The target is an HxlR-type helix-turn-helix protein from Alphaproteobacteria, possibly a single domain of the full protein. Its site is a largely hydrophobic helical surface, edged by charged residues and extending into the C-terminal loop. The binder is an 88-residue helical minibinder.

Target sequence: MTSTWGVLTLIALKSGTLRFSELRRKVNGVSERMLTQTLQQLEGDRLLTRRSYPVVPPHVEYTLTDLGHEAAAHVECLANWVEDHMPQLAAMPEQA

Starting binder sequence: VIYRILRLQITLMVITVKRRLGGPMSKSRRKAIAKALAKPLAPSIKEIKKALRKRGEINEEDRKEIKEVRKMIKSGTLADLIEEALAQ

Predicted structure:
């Protein structure tokens, strides 16, 4: 499962359109193979679009869709909720 | 689409919890934390459902996923998904 790479890729694209190489640098530790697979999955779910430019040298760009931006916002909102409620979560019992 | 987003939401919440709490987590603690995390997750994924319907481009797969997520919310099994993610 590539969910970790998927969430990091989604967040990296919040700032705007990125090339494949820029994504590789922003998503530290991801292999080319895993990033390609991750991008295909996100595209198939309509969270981003892929644009290939027929130029020399060719390049490919990735951009969040409107739905992708909404998803990213909700994902980050939940992470912020966790941070805000960490004292309560840390106090959860170790034994029931 | 909605399953993808649900998994991404769970993943980031779990990453955040593990980074802040650290260390091994007992089964009972995982269950308790998972139940707490399910509380904000349910309305968040419901808002995404609304956004998908508002756009008007819902395919057959989207409809199946919407039905299944609705069942998960009603049956309380969102916590089970979160617990599984915490265990990994």
């Amino acid at each position: 499962m590539t969910s970790t790479w998927g969430v990091l890729t989604l967040i990296a694209l919040k700032s705007g359109t990125l090339r494949f190489s820029e994504l590789r640098r922003k998503v530290n530790g991801v292999s080319e193979r895993m990033l390609t697979q991750t991008l295909q999955q996100l595209e198939g779910d309509r969270l981003l679009t892929r644009r290939s430019y027929p130029v020399v040298p060719p390049h490919v760009e990735y951009t969040l869709t409107d739905l992708g931006h909404e998803a990213a916002a909700h994902v980050e909102c939940l992470a912020n909720w966790v941070e805000d409620h960490m004292p309560q979560l840390a106090a959860m019992p170790e034994q029931a | 689409v909605i399953y993808r987003i649900l998994r991404l939401q769970i993943t980031l919440m779990v990453i955040t919890v593990k980074r802040r709490l650290g260390g091994p987590m007992s089964k009972s603690r995982r269950k308790a934390i998972a139940k707490a995390l399910a509380k904000p997750l349910a309305p968040s994924i419901k808002e995404i459902k609304k956004a998908l319907r508002k756009r008007g481009e819902i395919n057959e797969e989207d409809r199946k996923e919407i039905k299944e997520v609705r069942k998960m919310i009603k049956s309380g099994t969102l916590a089970d998904l979160i617990e599984e993610a915490l265990a990994q």

At the start, binder helix 1 lies across target V7, L47, A71, V75, L78 and V82. Helix 2 runs from target M92 past W81 and H74 to L67, and helix 3 contributes a salt bridge to target R46. All structures and binding outcomes here are computed, not measured. Each variant is made from the best design so far, called the baseline.

## Variant 1: V1->K/P40->D

With V1->K/P40->D, predicted binding is far weaker, and the starting design remains the baseline. The binder's N-terminal V1 rests against target D45, and P40 in helix 2 meets target L78 and W81. The variant cannot be placed reliably on the target, so its contacts are unknown. Putting a carboxylate against leucine and tryptophan is a plausible cost, but the lysine may contribute too.

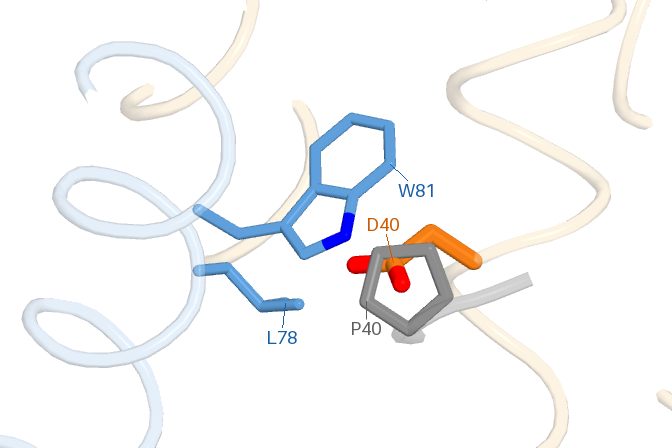
Binder P40->D beside target L78 and W81, with the old side chain in gray, the new one in orange and target residues in blue. The close-ups each come from a single predicted structure, whose polar contacts are dashed; only those that persist from model to model count as bonds in the text.

## Variant 2: L12->A/A51->S

L12->A/A51->S makes predicted binding stronger. In helix 1, binder L12 reaches target V7, V75 and A79, while alanine keeps only V7. In helix 2, serine turns a glancing contact with target E70 into a hydrogen bond. Binder I5 and I15 gain target L67 and T4, respectively, while binder Q9 loses target V75. The smaller side chain may let helix 1 settle differently, and the hydroxyl suits an acidic neighbor, but neither effect is isolated. Both changes enter the baseline.

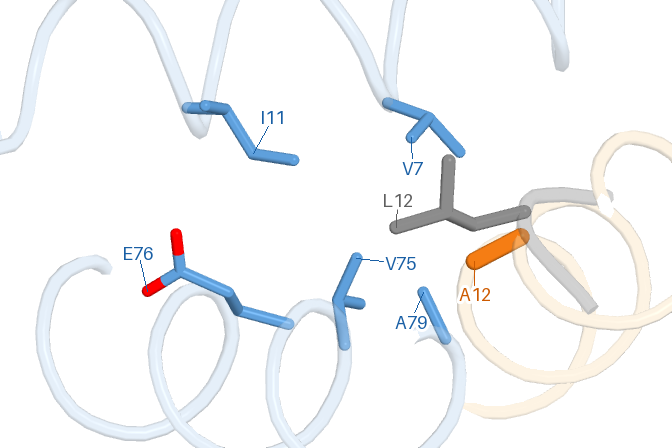
Binder L12->A with target V7, I11, V75, E76 and A79.

## Variant 3: V17->F/I66->A

Predicted binding is about the same after V17->F/I66->A, so neither change is kept. Phenylalanine extends from helix 1 onto target M86 and L89, which valine only grazes. Binder position 66, in helix 3, has no lasting target contact either way. The ring suits this hydrophobic patch, but losses nearby, including binder L21's contact with target A90, may offset it.

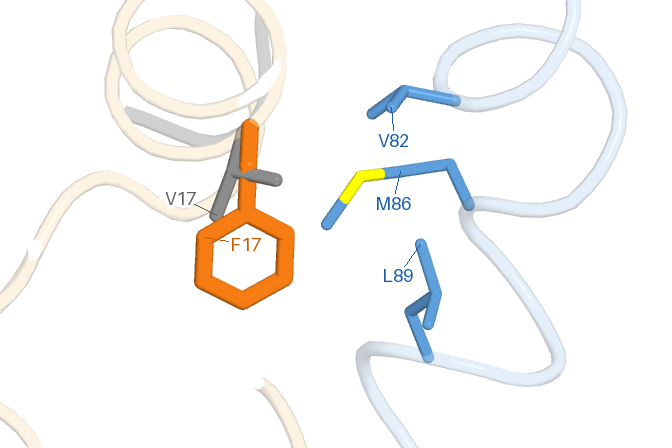
Binder V17->F near target V82, M86 and L89.

## Variant 4: R7->E/I48->R

The pair R7->E/I48->R gives weaker predicted binding and is dropped. Binder E7 in helix 1 gains a hydrogen bond to target S3. In helix 2, R48 keeps isoleucine's contacts with target E70 and H74, adding a salt bridge to the first and a hydrogen bond to the second. These gains do not explain the result. Partly burying a charge may cost more than the new bonds return.

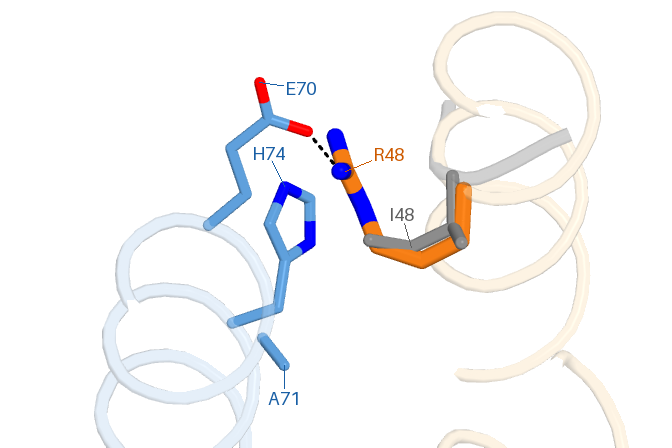
Binder I48->R alongside target E70, A71 and H74.

## Variant 5: L8->A/E47->Y

Predicted binding weakens with L8->A/E47->Y, and the baseline stays. Binder L8 in helix 1 covers target G6 and V7, where the glycine leaves room for a large side chain. Alanine only skims this surface. In helix 2, tyrosine contacts target H74 as glutamate does. Lost leucine packing is the likelier cause, although the tyrosine could matter, and binder L52 also loses target L67.

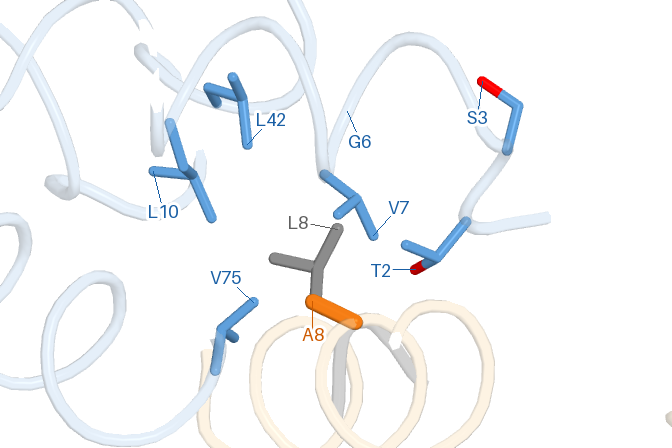
Binder L8->A among target residues including G6, V7, L10 and V75.

## Variant 6: A12->V/R55->N

A12->V/R55->N leaves predicted binding essentially unchanged and is not adopted. Valine keeps target V7 and recovers V75. Asparagine, in helix 2, gives up arginine's salt bridge to target E70 and its packing against D66 and L67. Either the binder can spare these arginine contacts, or the valine compensates for them.

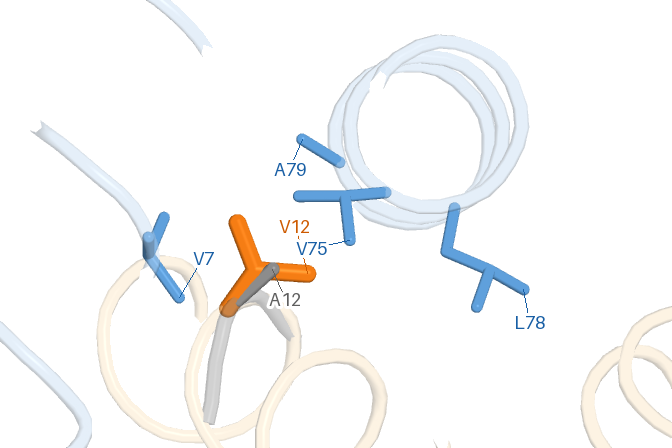
Binder A12->V with target V7, V75, L78 and A79.

## Variant 7: R7->F/T16->V

With R7->F/T16->V, predicted binding stays level, and the baseline holds. Both positions are in helix 1. Binder F7 finds no stable partner on the target. Valine, similar in shape to threonine, retains target V82 and E83 and adds A79, while binder R20 stops packing against target E83. The hydroxyl at binder position 16 appears dispensable.

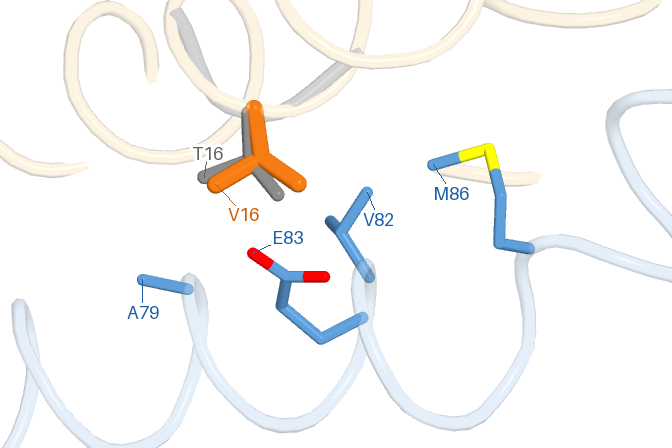
Binder T16->V facing target A79, V82, E83 and M86.

## Variant 8: M13->F/R20->P

M13->F/R20->P results in weaker predicted binding and is set aside. Phenylalanine contacts target L78 and V82, as methionine does. Proline keeps target M86 but loses arginine's salt bridge to E83, and binder R19 loses its bridge to that residue too. Proline lacks a backbone amide hydrogen and may also distort helix 1. That makes it the main suspect, though the rigid ring could be a poor fit as well.

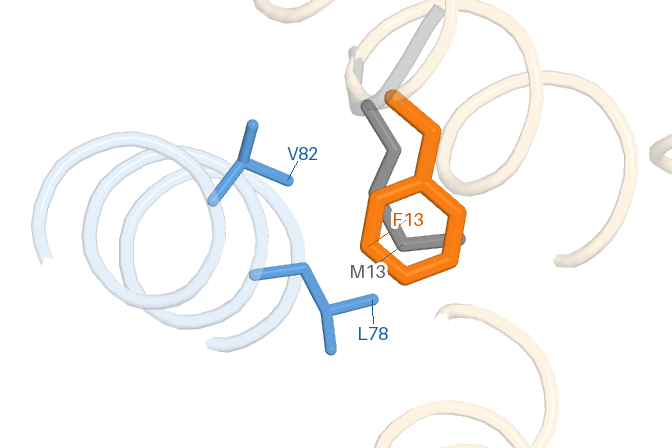
Binder M13->F next to target L78 and V82.

## Variant 9: M13->A/R55->N

For M13->A/R55->N, predicted binding is weaker, so the baseline is retained. Alanine still touches target L78 but falls short of V82, and asparagine has only a marginal contact with target E70. Because R55->N is tolerated alongside A12->V, the shortened side chain at binder position 13 is the more likely cause. Methionine's length seems useful for spanning the two hydrophobic target residues.

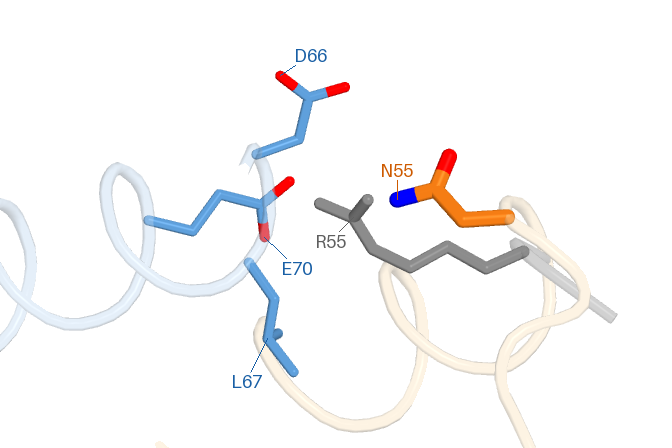
Binder R55->N near target D66, L67 and E70.

## Variant 10: R4->H/R55->E

R4->H/R55->E has little effect on predicted binding and is not carried forward. In helix 1, histidine replaces the salt bridge to target D45 with a hydrogen bond, keeps Q41 and adds L42. Binder E55 leaves target D66, L67 and E70 and pairs with target R46. With both charges available along this edge of the site, a change of partner may cushion the charge reversal.

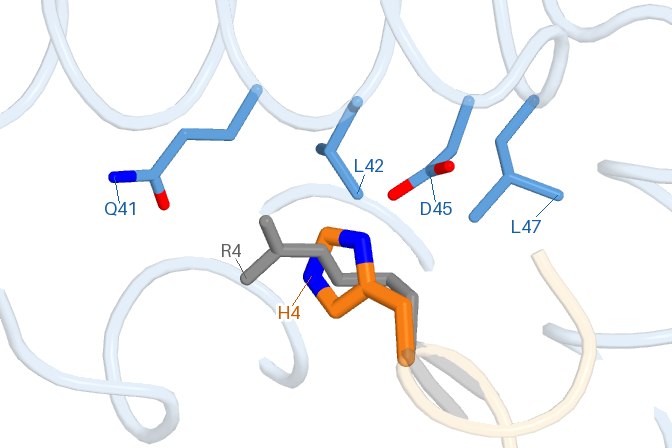
Binder R4->H with target Q41, L42, D45 and L47.

## Variant 11: E47->Q/I48->R

Predicted binding is weaker with E47->Q/I48->R, and both changes are discarded. Glutamine preserves the contact with target H74. Arginine again bonds to target E70 and H74, while binder L52 loses target L67. Two variants with weaker predicted binding now share I48->R, which suggests that arginine suits this position poorly despite its added bonds. It is not tested alone in either.

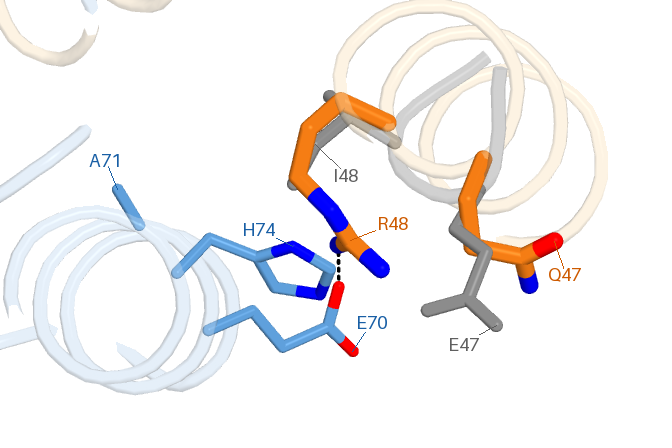
Binder E47->Q/I48->R beside target E70, A71 and H74.

## Variant 12: V1->A/V17->F

With V1->A/V17->F, predicted binding is stronger, and this becomes the baseline. Alanine largely withdraws from target D45 and L67, while phenylalanine again lies against target M86 and L89. Binder I33 gains target L89, and S26 in the binder's loop forms a hydrogen bond to target E94, although binder L21 loses target M86 and A90. Since V17->F brings no net gain with I66->A, the ring cannot take sole credit. Trimming the N-terminal side chain may help, or I66->A may have masked a benefit.

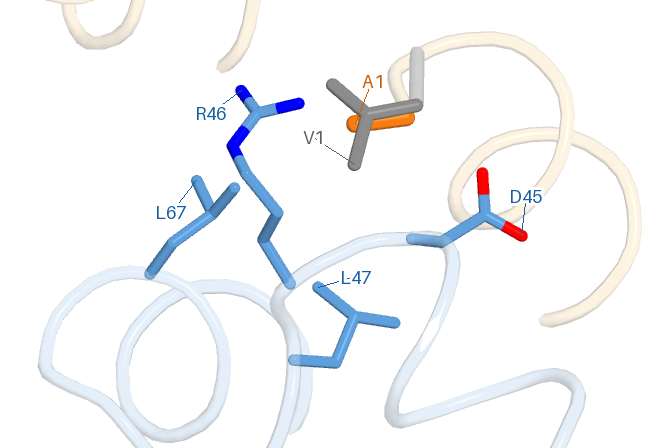
Binder V1->A near target D45, R46, L47 and L67.

## Variant 13: I15->M/E60->A

I15->M/E60->A gives about the same predicted binding as the new baseline and is not kept. In helix 1, isoleucine only brushes target T4, whereas methionine reaches the target's T4, V7 and L8. Binder position 60 in helix 3 makes no persistent contact in either form. The extra packing brings no evident gain, perhaps because holding a flexible side chain in place has its own cost.

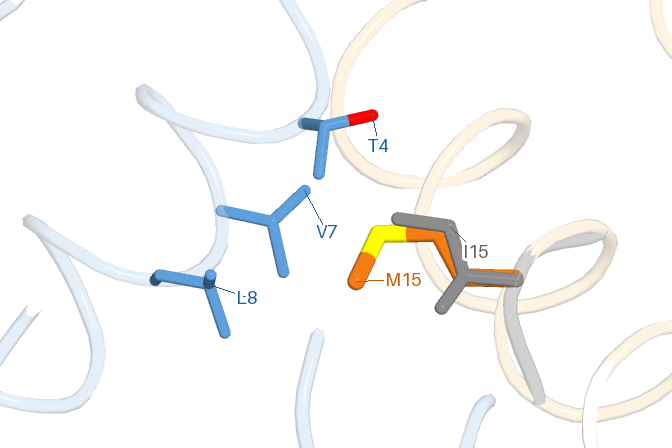
Binder I15->M with target T4, V7 and L8.

## Variant 14: Q9->L/I48->V

Predicted binding holds steady with Q9->L/I48->V, leaving the baseline in place. Leucine in helix 1 keeps glutamine's contact with target L78 and adds H74 and V75. Valine keeps target H74 but no longer reaches E70. Both nonpolar side chains seem acceptable, although a gain at one position could hide a loss at the other.

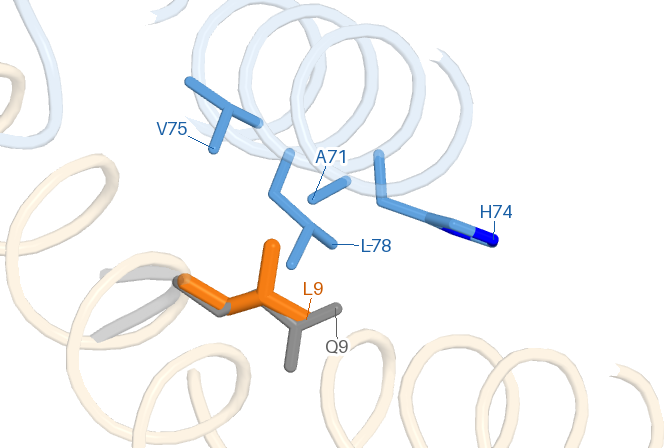
Binder Q9->L facing target A71, H74, V75 and L78.

## Variant 15: A32->R/E61->T

After A32->R/E61->T, predicted binding is much the same, and neither change is adopted. Alanine in helix 2 hardly meets the target's C-terminal loop. Arginine lies along target P93 and A96 and donates a hydrogen bond to the A96 backbone. Binder position 61 in helix 3 remains without a stable contact. The end of the target chain may be too mobile for these additions to matter.

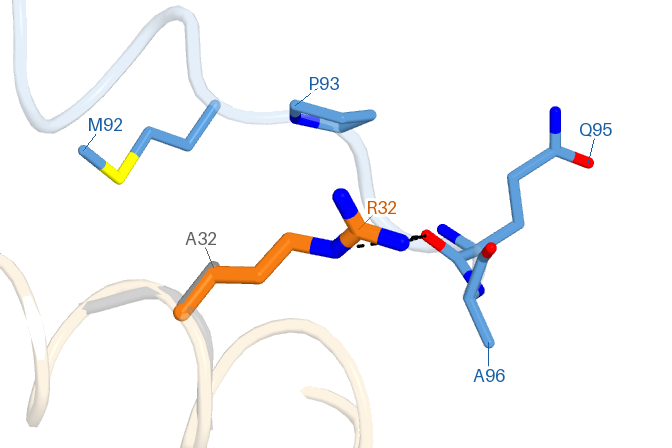
Binder A32->R beside target M92, P93, Q95 and A96.

## Variant 16: I15->M/I33->V

I15->M/I33->V makes no clear difference to predicted binding, so the baseline stands. Methionine again reaches the target's T4, V7 and L8, while the shorter valine in helix 2 nearly loses target L89 and M92. The effects could cancel, but I15->M also shows no benefit with E60->A, so both may simply be small.

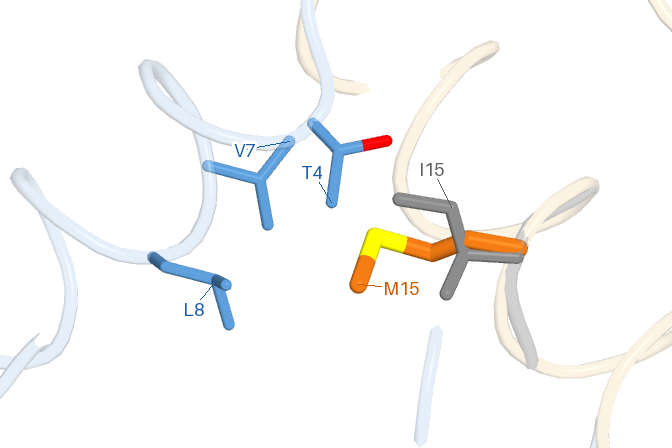
Binder I15->M next to target T4, V7 and L8.

## Variant 17: R7->Q/I48->V

With R7->Q/I48->V, predicted binding is comparable to the baseline, which is kept. Glutamine only grazes target S3. Valine again holds target H74 and releases E70, and binder S26 loses its hydrogen bond to target E94. Together with variant 14, this suggests that binder position 48 accepts a smaller aliphatic side chain more readily than arginine.

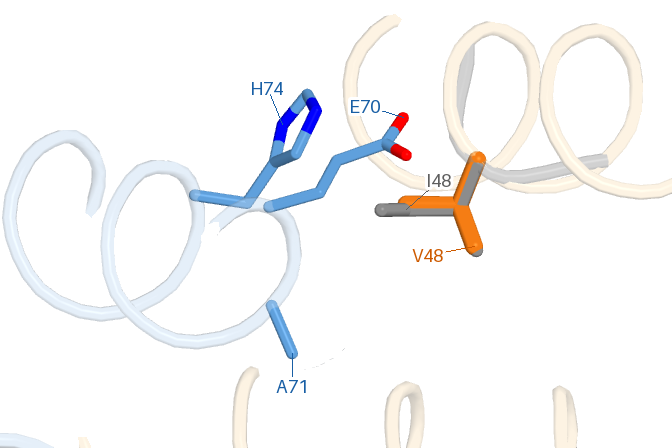
Binder I48->V with target E70, A71 and H74.

## The resulting design

The best design is variant 12, which carries V1->A/L12->A/V17->F/A51->S. Its predicted binding is far stronger than that of the starting design, and its interface is modelled with confidence.

Final binder sequence: AIYRILRLQITAMVITFKRRLGGPMSKSRRKAIAKALAKPLAPSIKEIKKSLRKRGEINEEDRKEIKEVRKMIKSGTLADLIEEALAQ

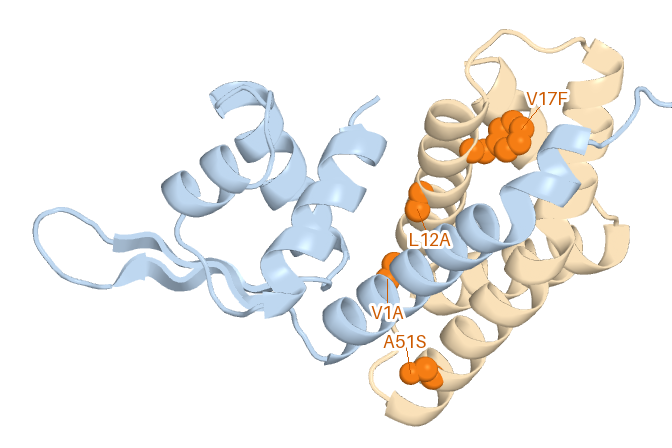
The whole final complex, with the target in pale blue, the binder in pale orange and side chains that differ from the start as orange spheres.

## What the predictions favor

The predictions favor a hydrophobic face on helix 1 with side chains sized to the target surface. That means leucine at binder position 8 over target G6 and V7, and a long nonpolar residue such as methionine at 13 across target L78 and V82. Binder position 12, beside target V7, appears to suit alanine or valine. The best design also combines phenylalanine at 17, against target M86 and L89, with alanine at 1. These preferences are inferred from paired changes.

On helix 2, the favored arrangement keeps binder P40 against target L78 and W81, isoleucine or valine at 48 beside target H74, and serine at 51 bonding to target E70. Around this core, binder R4, R20 and D62 form salt bridges with target D45, E83 and R46, respectively. Histidine is tolerated at binder position 4, and D62 is untested. Binder positions 7 and 55 accept varied side chains, and added contacts at 9, 15 and 32 bring no clear predicted gain.

The binder changes to avoid, by the same predictions, are aspartate at 40, arginine at 48, proline at 20, and cutting back to alanine at 8 or 13.